User: An aspartate set between two cysteines marks a loop in this site on a Post-SET domain-containing protein from Bacillaceae. How does my 89-residue minibinder meet that surface?

Target: MKVGEAVEQSPLLVEVLPSLAKQIKNYFTNNISRFELGIQVDTLRIKTLCDCGEPDCGSFYLTTYEEDRDIEEFNLDGIGTIETQNGLITFIEIFPSPEGNHIRNTLKDNGVLY

Starting design: NVMERLAKKYKSENRSKEYVSVNINLGKITIKPFQLNSGTLWLRVSGAHRSSREEILEAKEKLKKLGKEFPEFKELVKEKIKYAEEFLQ

The predicted pose of the binder on its target:
């Protein structure tokens, strides 16, 4: 925490959505051998909800999100799509998903805003 | 196939067992056409909440062009332009 900044801190993905975090980590570690991305999952903090307005969207941005440069996309069948930028996980797309409404409400219950 | 045409134009393709999609990025705004396995087309627009007025206006113009070039998305484009306009106020 820097001196003079607000104390509010974005919640950890692994604490708020532990099952999703585990699935993502397993994908990067076990399915495609991107171990550096798998390790990164434990450090991710959730910044904001996706503002697209779709009822079955549970997508969210991570605090690493800055600009759309050097985007890689990883499709996790049955789960969603993960975007990285410059080797950093920046966006987790949960759309269209039957779990989308539940994920969004869970994030809201943990203080995540649009 | 409309998604093949989109993928070629924007040099983007995200394919899974559930859908195919294309990313059209404009700064912090993403315009994302989808086709589900059912054949149903969908259009998602995100990032407007954190975007400047200028970026939102640019996204609206891109959406208009999308609907003209890809008529399959015409009605979805109209809906998403209305959604984007909510962030200009």
């Amino acid at each position: 925490m820097k001196v003079g900044e607000a104390v509010e801190q974005s919640p950890l993905l692994v604490e708020v959505l532990p099952s999703l975090a585990k699935q993502i980590k397993n994908y990067f570690t076990n399915n495609i051998s991107r171990f550096e991305l798998g390790i990164q999952v434990d450090t991710l903090r959730i910044k904001t909800l996706c503002d697209c307005g779709e009822p079955d969207c549970g997508s969210f941005y991570l605090t690493t999100y800055e600009e759309d440069r050097d985007i890689e996309e990883f499709n996790l069948d049955g789960i969603g799509t993960i975007e990285t930028q410059n080797g950093l996980i920046t966006f987790i797309e949960i759309f269209p998903s039957p779990e989308g409404n539940h994920i969004r409400n869970t994030l809201k219950d943990n203080g995540v805003l649009y | 196939n409309v998604m093949e045409r989109l993928a070629k134009k924007y040099k983007s393709e995200n394919r899974s067992k559930e859908y195919v999609s294309v990313n059209i990025n404009l700064g912090k705004i993403t315009i994302k056409p989808f086709q589900l396995n059912s054949g149903t087309l969908w259009l998602r627009v995100s990032g407007a909440h954190r975007s400047s007025r200028e970026e939102i206006l640019e996204a609206k113009e891109k959406l208009k062009k999308l609907g003209k070039e890809f008529p399959e998305f015409k009605e979805l484009v109209k809906e998403k332009i209305k959604y984007a306009e909510e962030f200009l106020q």

Model: That aspartate is the target's Asp51, and it takes backbone hydrogen bonds from a binder loop. The binder's strands lie against the target's Glu73, Glu93, Phe95 and Pro96. All structures and effects on binding discussed here come from computation rather than experiment. Each variant is compared with the working design, the best so far, which begins as your starting sequence.

User: What does Glu18Asn do in the binder?

Model: It is expected to hurt. This loop glutamate sits near the like-charged Asp77 of the target, but also hydrogen bonds to the backbone of Gly78. Removing the charge brings no evident reward, and with no reliable bound structure for the variant, the reason stays open.

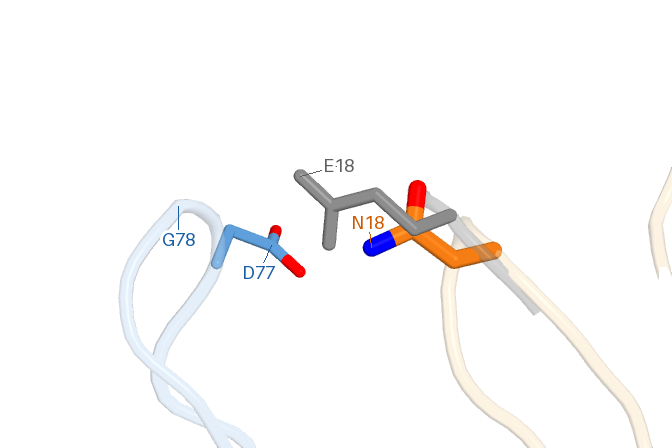
Glu18Asn beside target Asp77 and Gly78, with the old side chain gray, the new one orange and target residues blue. Here and below, any dashes link polar atoms that lie close in one sampled model; the text counts only contacts that most of the models share.

User: And Phe34Leu, on the second strand?

Model: This replacement is expected to hurt. The binder's ring rests against the target's Phe95 and Pro96. Leucine cannot be placed with confidence, though a smaller, nonaromatic side chain plausibly covers that patch less well.

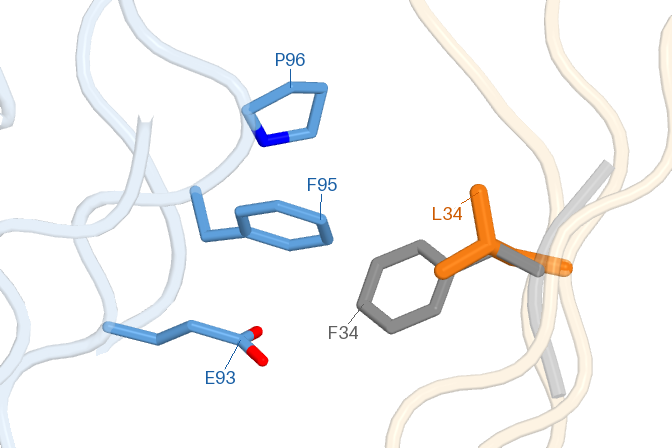
Phe34Leu with target Glu93, Phe95 and Pro96.

User: How about Glu13Tyr?

Model: Tyrosine here is expected to hurt. The binder's loop glutamate only grazes the target's Glu73, and the variant's binding arrangement is uncertain. So faint a contact does not explain the result.

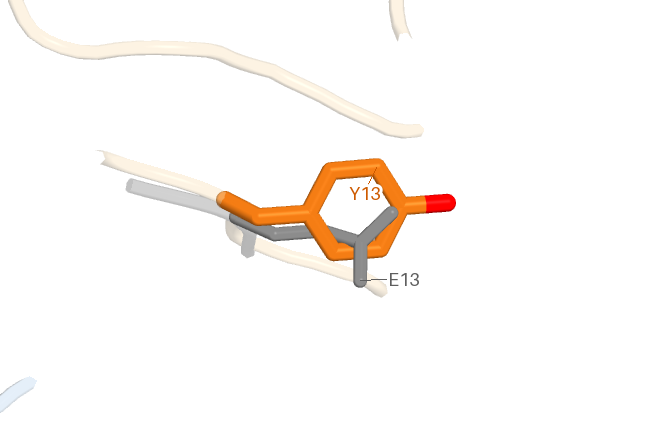
Glu13Tyr, with no target residue close enough to be drawn.

User: What about Phe87Trp, in the third helix?

Model: The larger ring is expected to hurt. The binder's Phe87 just reaches the target's Asp51. Tryptophan might crowd that edge of the interface, but there is no dependable model of the complex to show it.

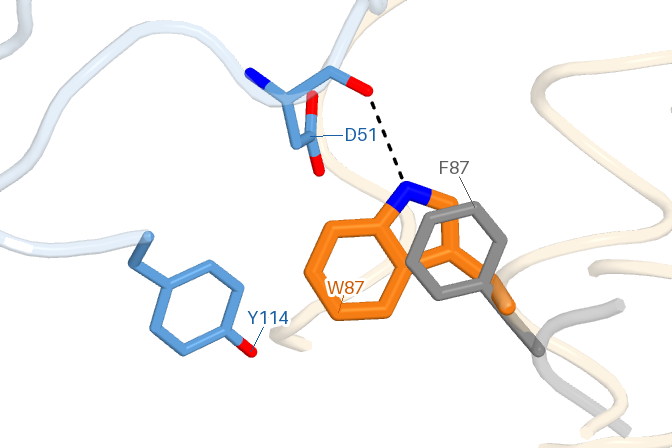
Phe87Trp near target Asp51 and Tyr114.

User: How does Gly47Ala fare?

Model: Adding a methyl group is expected to hurt. The binder's Gly47 lies in the loop that meets the target's Asp51, bonding to it through the backbone. The variant has no clear docking position; perhaps the loop needs glycine's small size or flexibility.

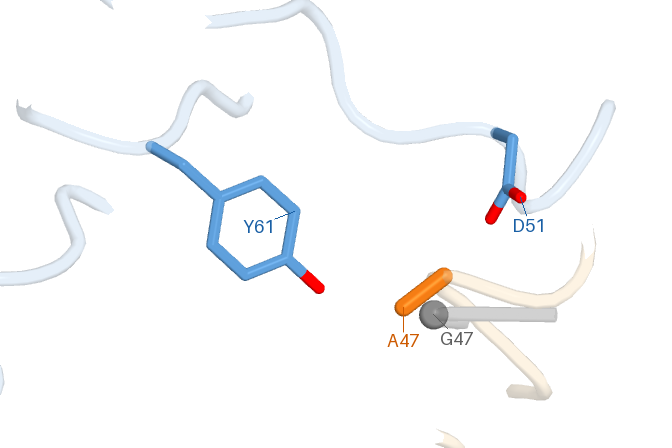
Gly47Ala alongside target Asp51 and Tyr61.

User: What happens with Lys28Glu?

Model: Reversing this charge is expected to hurt. The binder's loop lysine only brushes the target's Tyr65 and Glu66, but that stretch continues with Glu67 and Asp68. Another glutamate may be repelled, although its placement is unresolved.

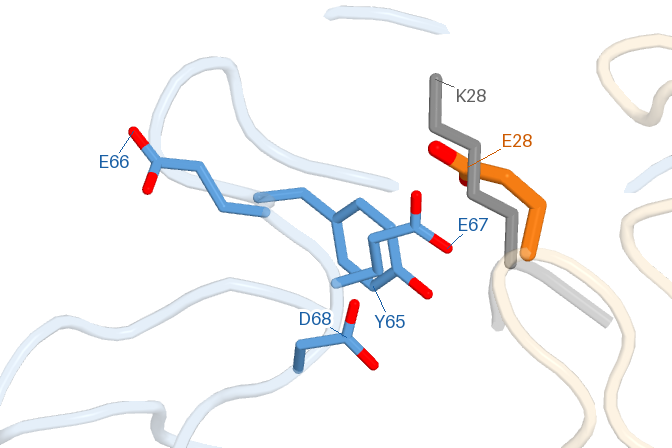
Lys28Glu with target Tyr65, Glu66, Glu67 and Asp68.

User: And Leu36Ile?

Model: It is expected to hurt. The leucine, on the binder's second strand, leans on the target's Pro96. Isoleucine is equally hydrophobic but branches nearer the backbone, so shape may matter, a tentative reading without a trustworthy structure for the variant.

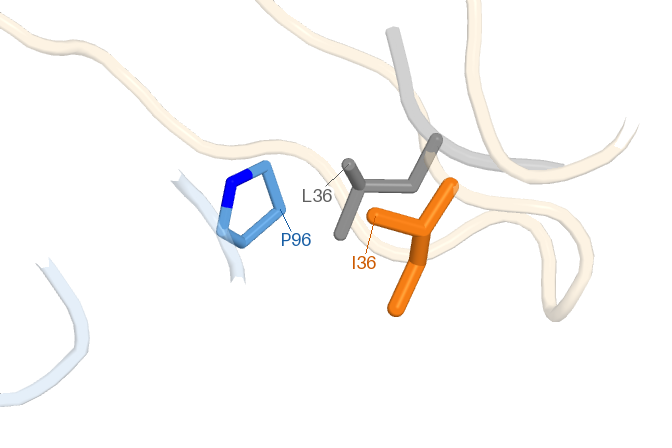
Leu36Ile next to target Pro96.

User: What does Gly47Tyr do?

Model: This one is expected to hurt badly. No convincing complex emerges, so the fate of the backbone bond to the target's Asp51 is unknown. Tyrosine costs more than alanine, which suggests that this binder loop has little room for a side chain.

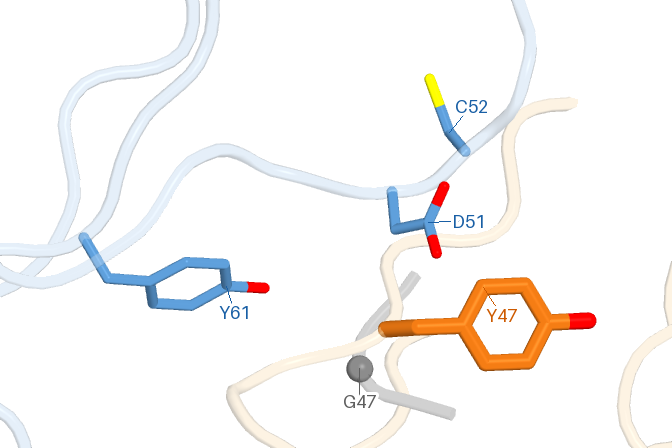
Gly47Tyr with target Asp51, Cys52 and Tyr61.

User: How about Arg50Val, further along that loop?

Model: Valine is expected to hurt a great deal. Despite the target's positive Lys47 nearby, the binder's arginine hydrogen bonds to target Thr48 and lies against Tyr61. The variant's position is uncertain, but valine's short, nonpolar side chain probably supplies neither interaction.

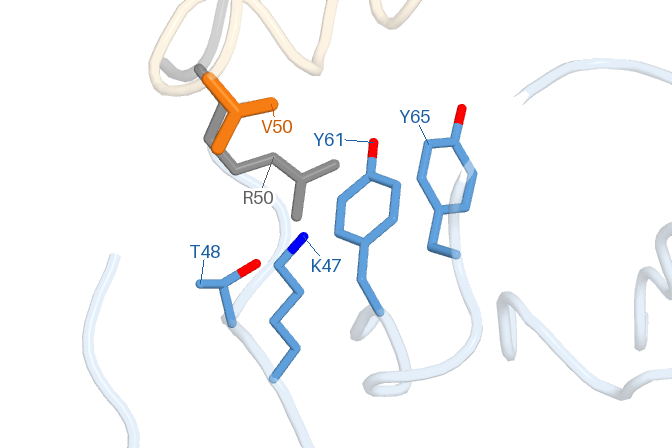
Arg50Val among target Lys47, Thr48, Tyr61 and Tyr65.

User: What about Arg44Asn, on the third strand?

Model: That is expected to hurt severely. The binder's Arg44 forms a salt bridge with the target's Glu93 while lying against Cys52 and Phe95. Asparagine gives no reliable bound model, and it likely lacks both the reach and the charge for this role.

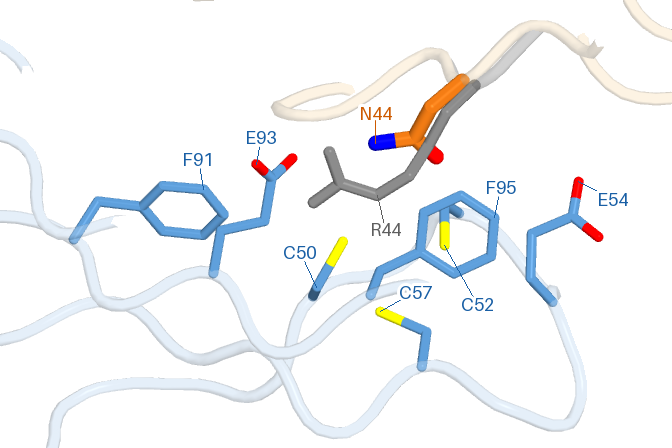
Arg44Asn laid onto the working design's pose, with target Cys50, Cys52, Glu54, Cys57, Phe91, Glu93 and Phe95.

User: And Arg44Val?

Model: Valine, too, is expected to hurt severely, again with no settled arrangement. It generally suits strands, but it cannot pair with the target's Glu93 and is probably too short to reproduce arginine's packing.

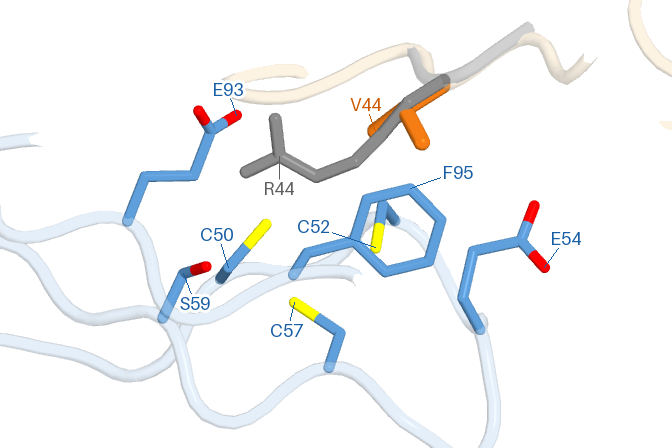
Arg44Val laid onto the working design's pose, with target Cys50, Cys52, Glu54, Cys57, Ser59, Glu93 and Phe95.

User: What happens with Asn23Arg, on the first strand?

Model: Arginine here is expected to help greatly. The binder's asparagine hydrogen bonds to the target's Glu73, whereas arginine forms salt bridges with target Asp68 and Glu83 and rests against Ile71. A long, positive side chain seems well matched to these acids and the hydrophobic residue beside them. That apparently outweighs the contacts that binder Arg15 and Ser16 lose with target Asn75. Asn23Arg enters the working design.

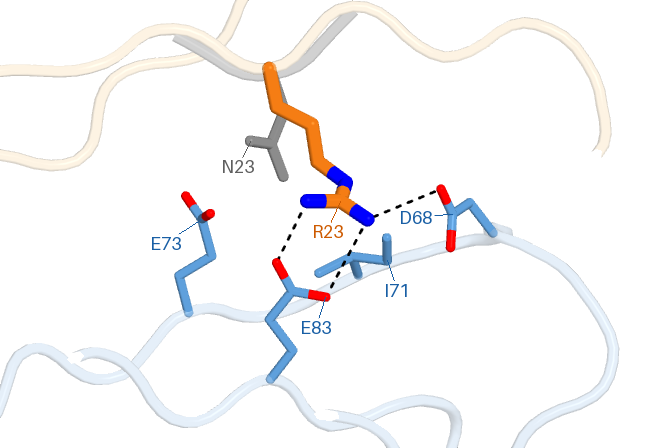
Asn23Arg with target Asp68, Ile71, Glu73 and Glu83.

User: From there, how does Arg23Glu fare?

Model: It is expected to hurt sharply. Glutamate cannot keep arginine's salt bridges to the target's Asp68 and Glu83, and would probably be repelled by them. Its geometry is in doubt, but both replacements at this position point to a preference for positive charge. The binder keeps Arg23.

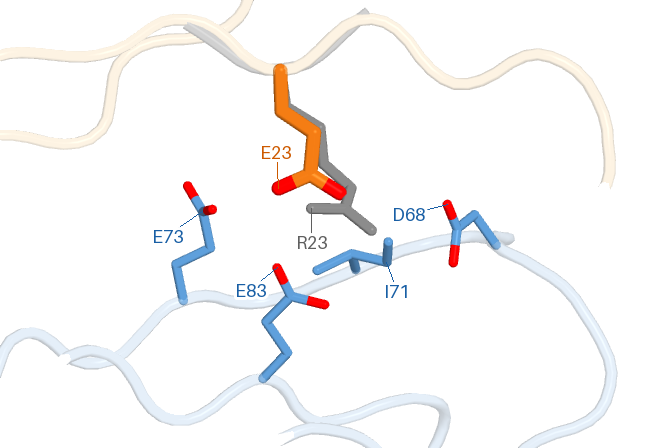
Arg23Glu laid onto the working design's pose, with target Asp68, Ile71, Glu73 and Glu83.

User: What does Ser16Phe do?

Model: Phenylalanine is expected to hurt. The binder's loop serine hardly meets the target's Asn75 and Asp77, while the ring settles against Asn75 and Thr81. However, binder Asn14 loses its hydrogen bond to target Thr81 and trades packing against Glu73 for a hydrogen bond. Binder Glu18 also loses its bond to target Gly78. The disturbance to the loop may cost more than the new packing returns.

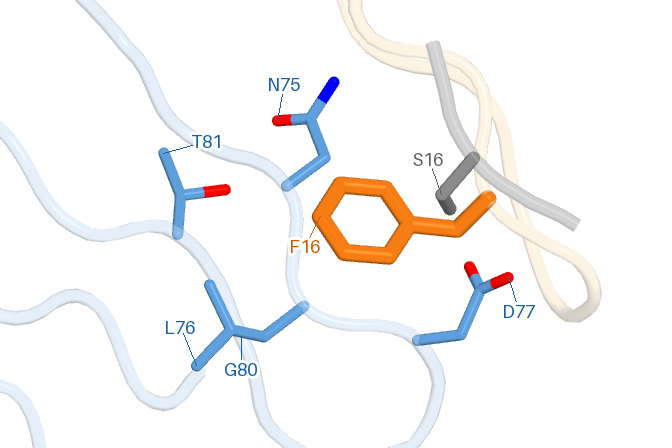
Ser16Phe beside target Asn75, Leu76, Asp77, Gly80 and Thr81.

User: How about Arg44Met?

Model: This replacement is expected to hurt heavily. Methionine keeps the packing against the target's Cys52 and Phe95, but loses contact with Glu54 and the salt bridge to Glu93. Elsewhere, binder Lys32 stops packing against target Glu93, and binder Ser16 regains target Asn75. Since asparagine, valine and methionine all fall well short, arginine's charge probably matters along with its length.

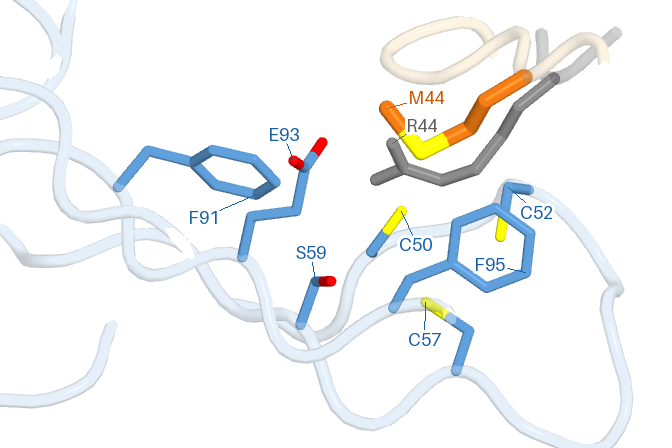
Arg44Met with target Cys50, Cys52, Cys57, Ser59, Phe91, Glu93 and Phe95.

User: And Asn14His?

Model: Histidine is expected to hurt a great deal. The binder's loop asparagine lies against the target's Glu73 and hydrogen bonds to Thr81. Histidine keeps that packing but bonds to Glu73 instead, while binder Ser16 gains contact with target Asn75. Losing the Thr81 bond may contribute, though the contacts do not explain so large an effect.

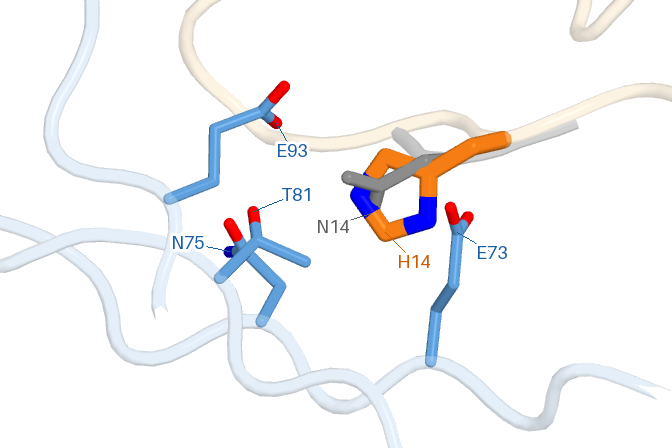
Asn14His near target Glu73, Asn75, Thr81 and Glu93.

User: What about Ala48Phe?

Model: It is expected to help substantially. This binder loop position retains its backbone hydrogen bond to the target's Asp51 and now packs against that residue too. Binder His49 adds a hydrogen bond to Asp51, and binder Arg50 gains a hydrogen bond and packing with target Tyr65, although binder Lys32 loses its packing against target Glu93. The ring may steady the loop in a shape that serves its neighbors. The working design now carries Ala48Phe with Asn23Arg.

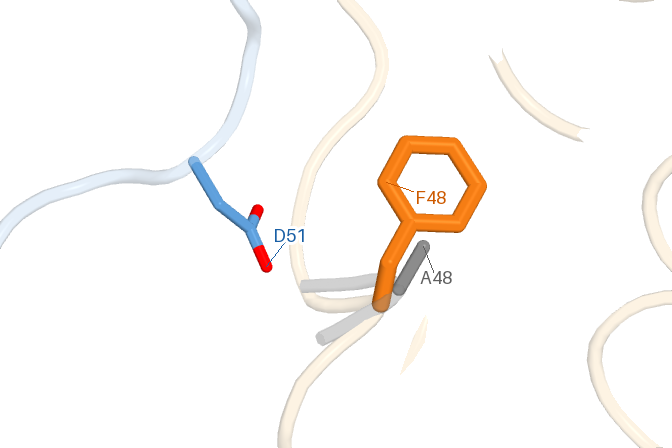
Ala48Phe next to target Asp51.

User: How does Phe34Tyr fare?

Model: It is expected to make little difference. Tyrosine keeps the ring contact with the target's Phe95 and adds a hydrogen bond to Glu93, which may only repay the cost of taking those polar groups out of water. Set beside the leucine variant, this suggests that the aromatic ring is what counts. The working design keeps Phe34.

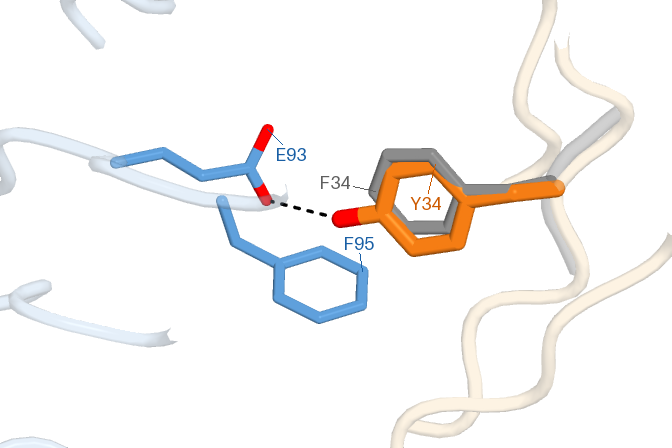
Phe34Tyr with target Glu93 and Phe95.

User: What happens with Trp42Arg, on the third strand?

Model: This replacement is expected to help. The binder's tryptophan lies against the target's Glu54 and Phe95. Arginine preserves the Phe95 contact and forms salt bridges with Glu54 and Asp56, so it seems a better match for that acidic loop. Binder Lys32 also regains packing against target Glu93, binder Arg44 reaches target Phe91, and binder Lys80 bonds to the backbone of target Cys52. Trp42Arg joins the working design.

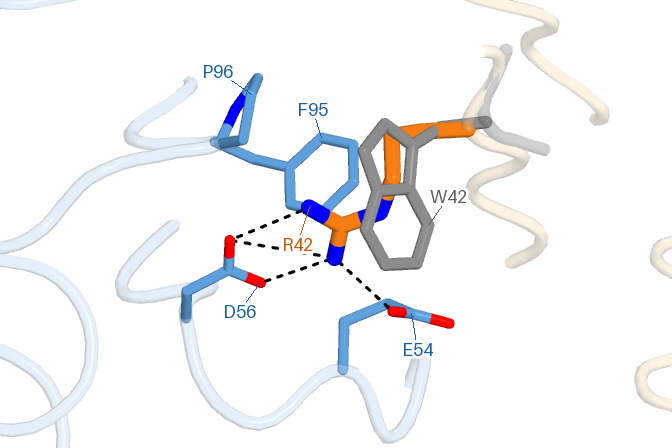
Trp42Arg beside target Glu54, Asp56, Phe95 and Pro96.

User: Which design comes out best overall?

Model: The one combining Asn23Arg, Trp42Arg and Ala48Phe. It is predicted to be far better than the start, and its interface is modelled with confidence.

Final design: NVMERLAKKYKSENRSKEYVSVRINLGKITIKPFQLNSGTLRLRVSGFHRSSREEILEAKEKLKKLGKEFPEFKELVKEKIKYAEEFLQ

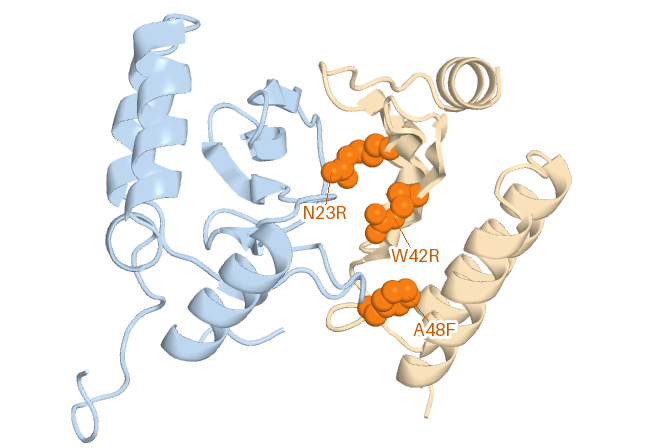
The whole final complex, with the target pale blue, the binder pale orange and the side chains that differ from the start as orange spheres.

User: So what does this target want from a binder?

Model: The predictions favor long, positive side chains on the binder's strands that both reach acids and pack. Arg23 pairs with target Asp68 and Glu83, Arg42 with target Glu54 and Asp56, and Arg44 with target Glu93. Over the target's Phe95 and Pro96, they favor an aromatic ring at binder position 34 and leucine at 36.

Around the target's Asp51, the preferred binder loop has glycine at 47, phenylalanine at 48 and arginine at 50, the last reaching target Tyr61 and Tyr65. In the loop facing target Thr81, the binder does better with asparagine at 14 and serine at 16 than with the rings tried there.

The predictions argue against acids at binder positions 23 and 28, neutral residues at 44, a short nonpolar residue at 50 and added bulk at 47. They also favor judging a new contact by what happens to its neighbors, since extra packing can come at the price of existing hydrogen bonds.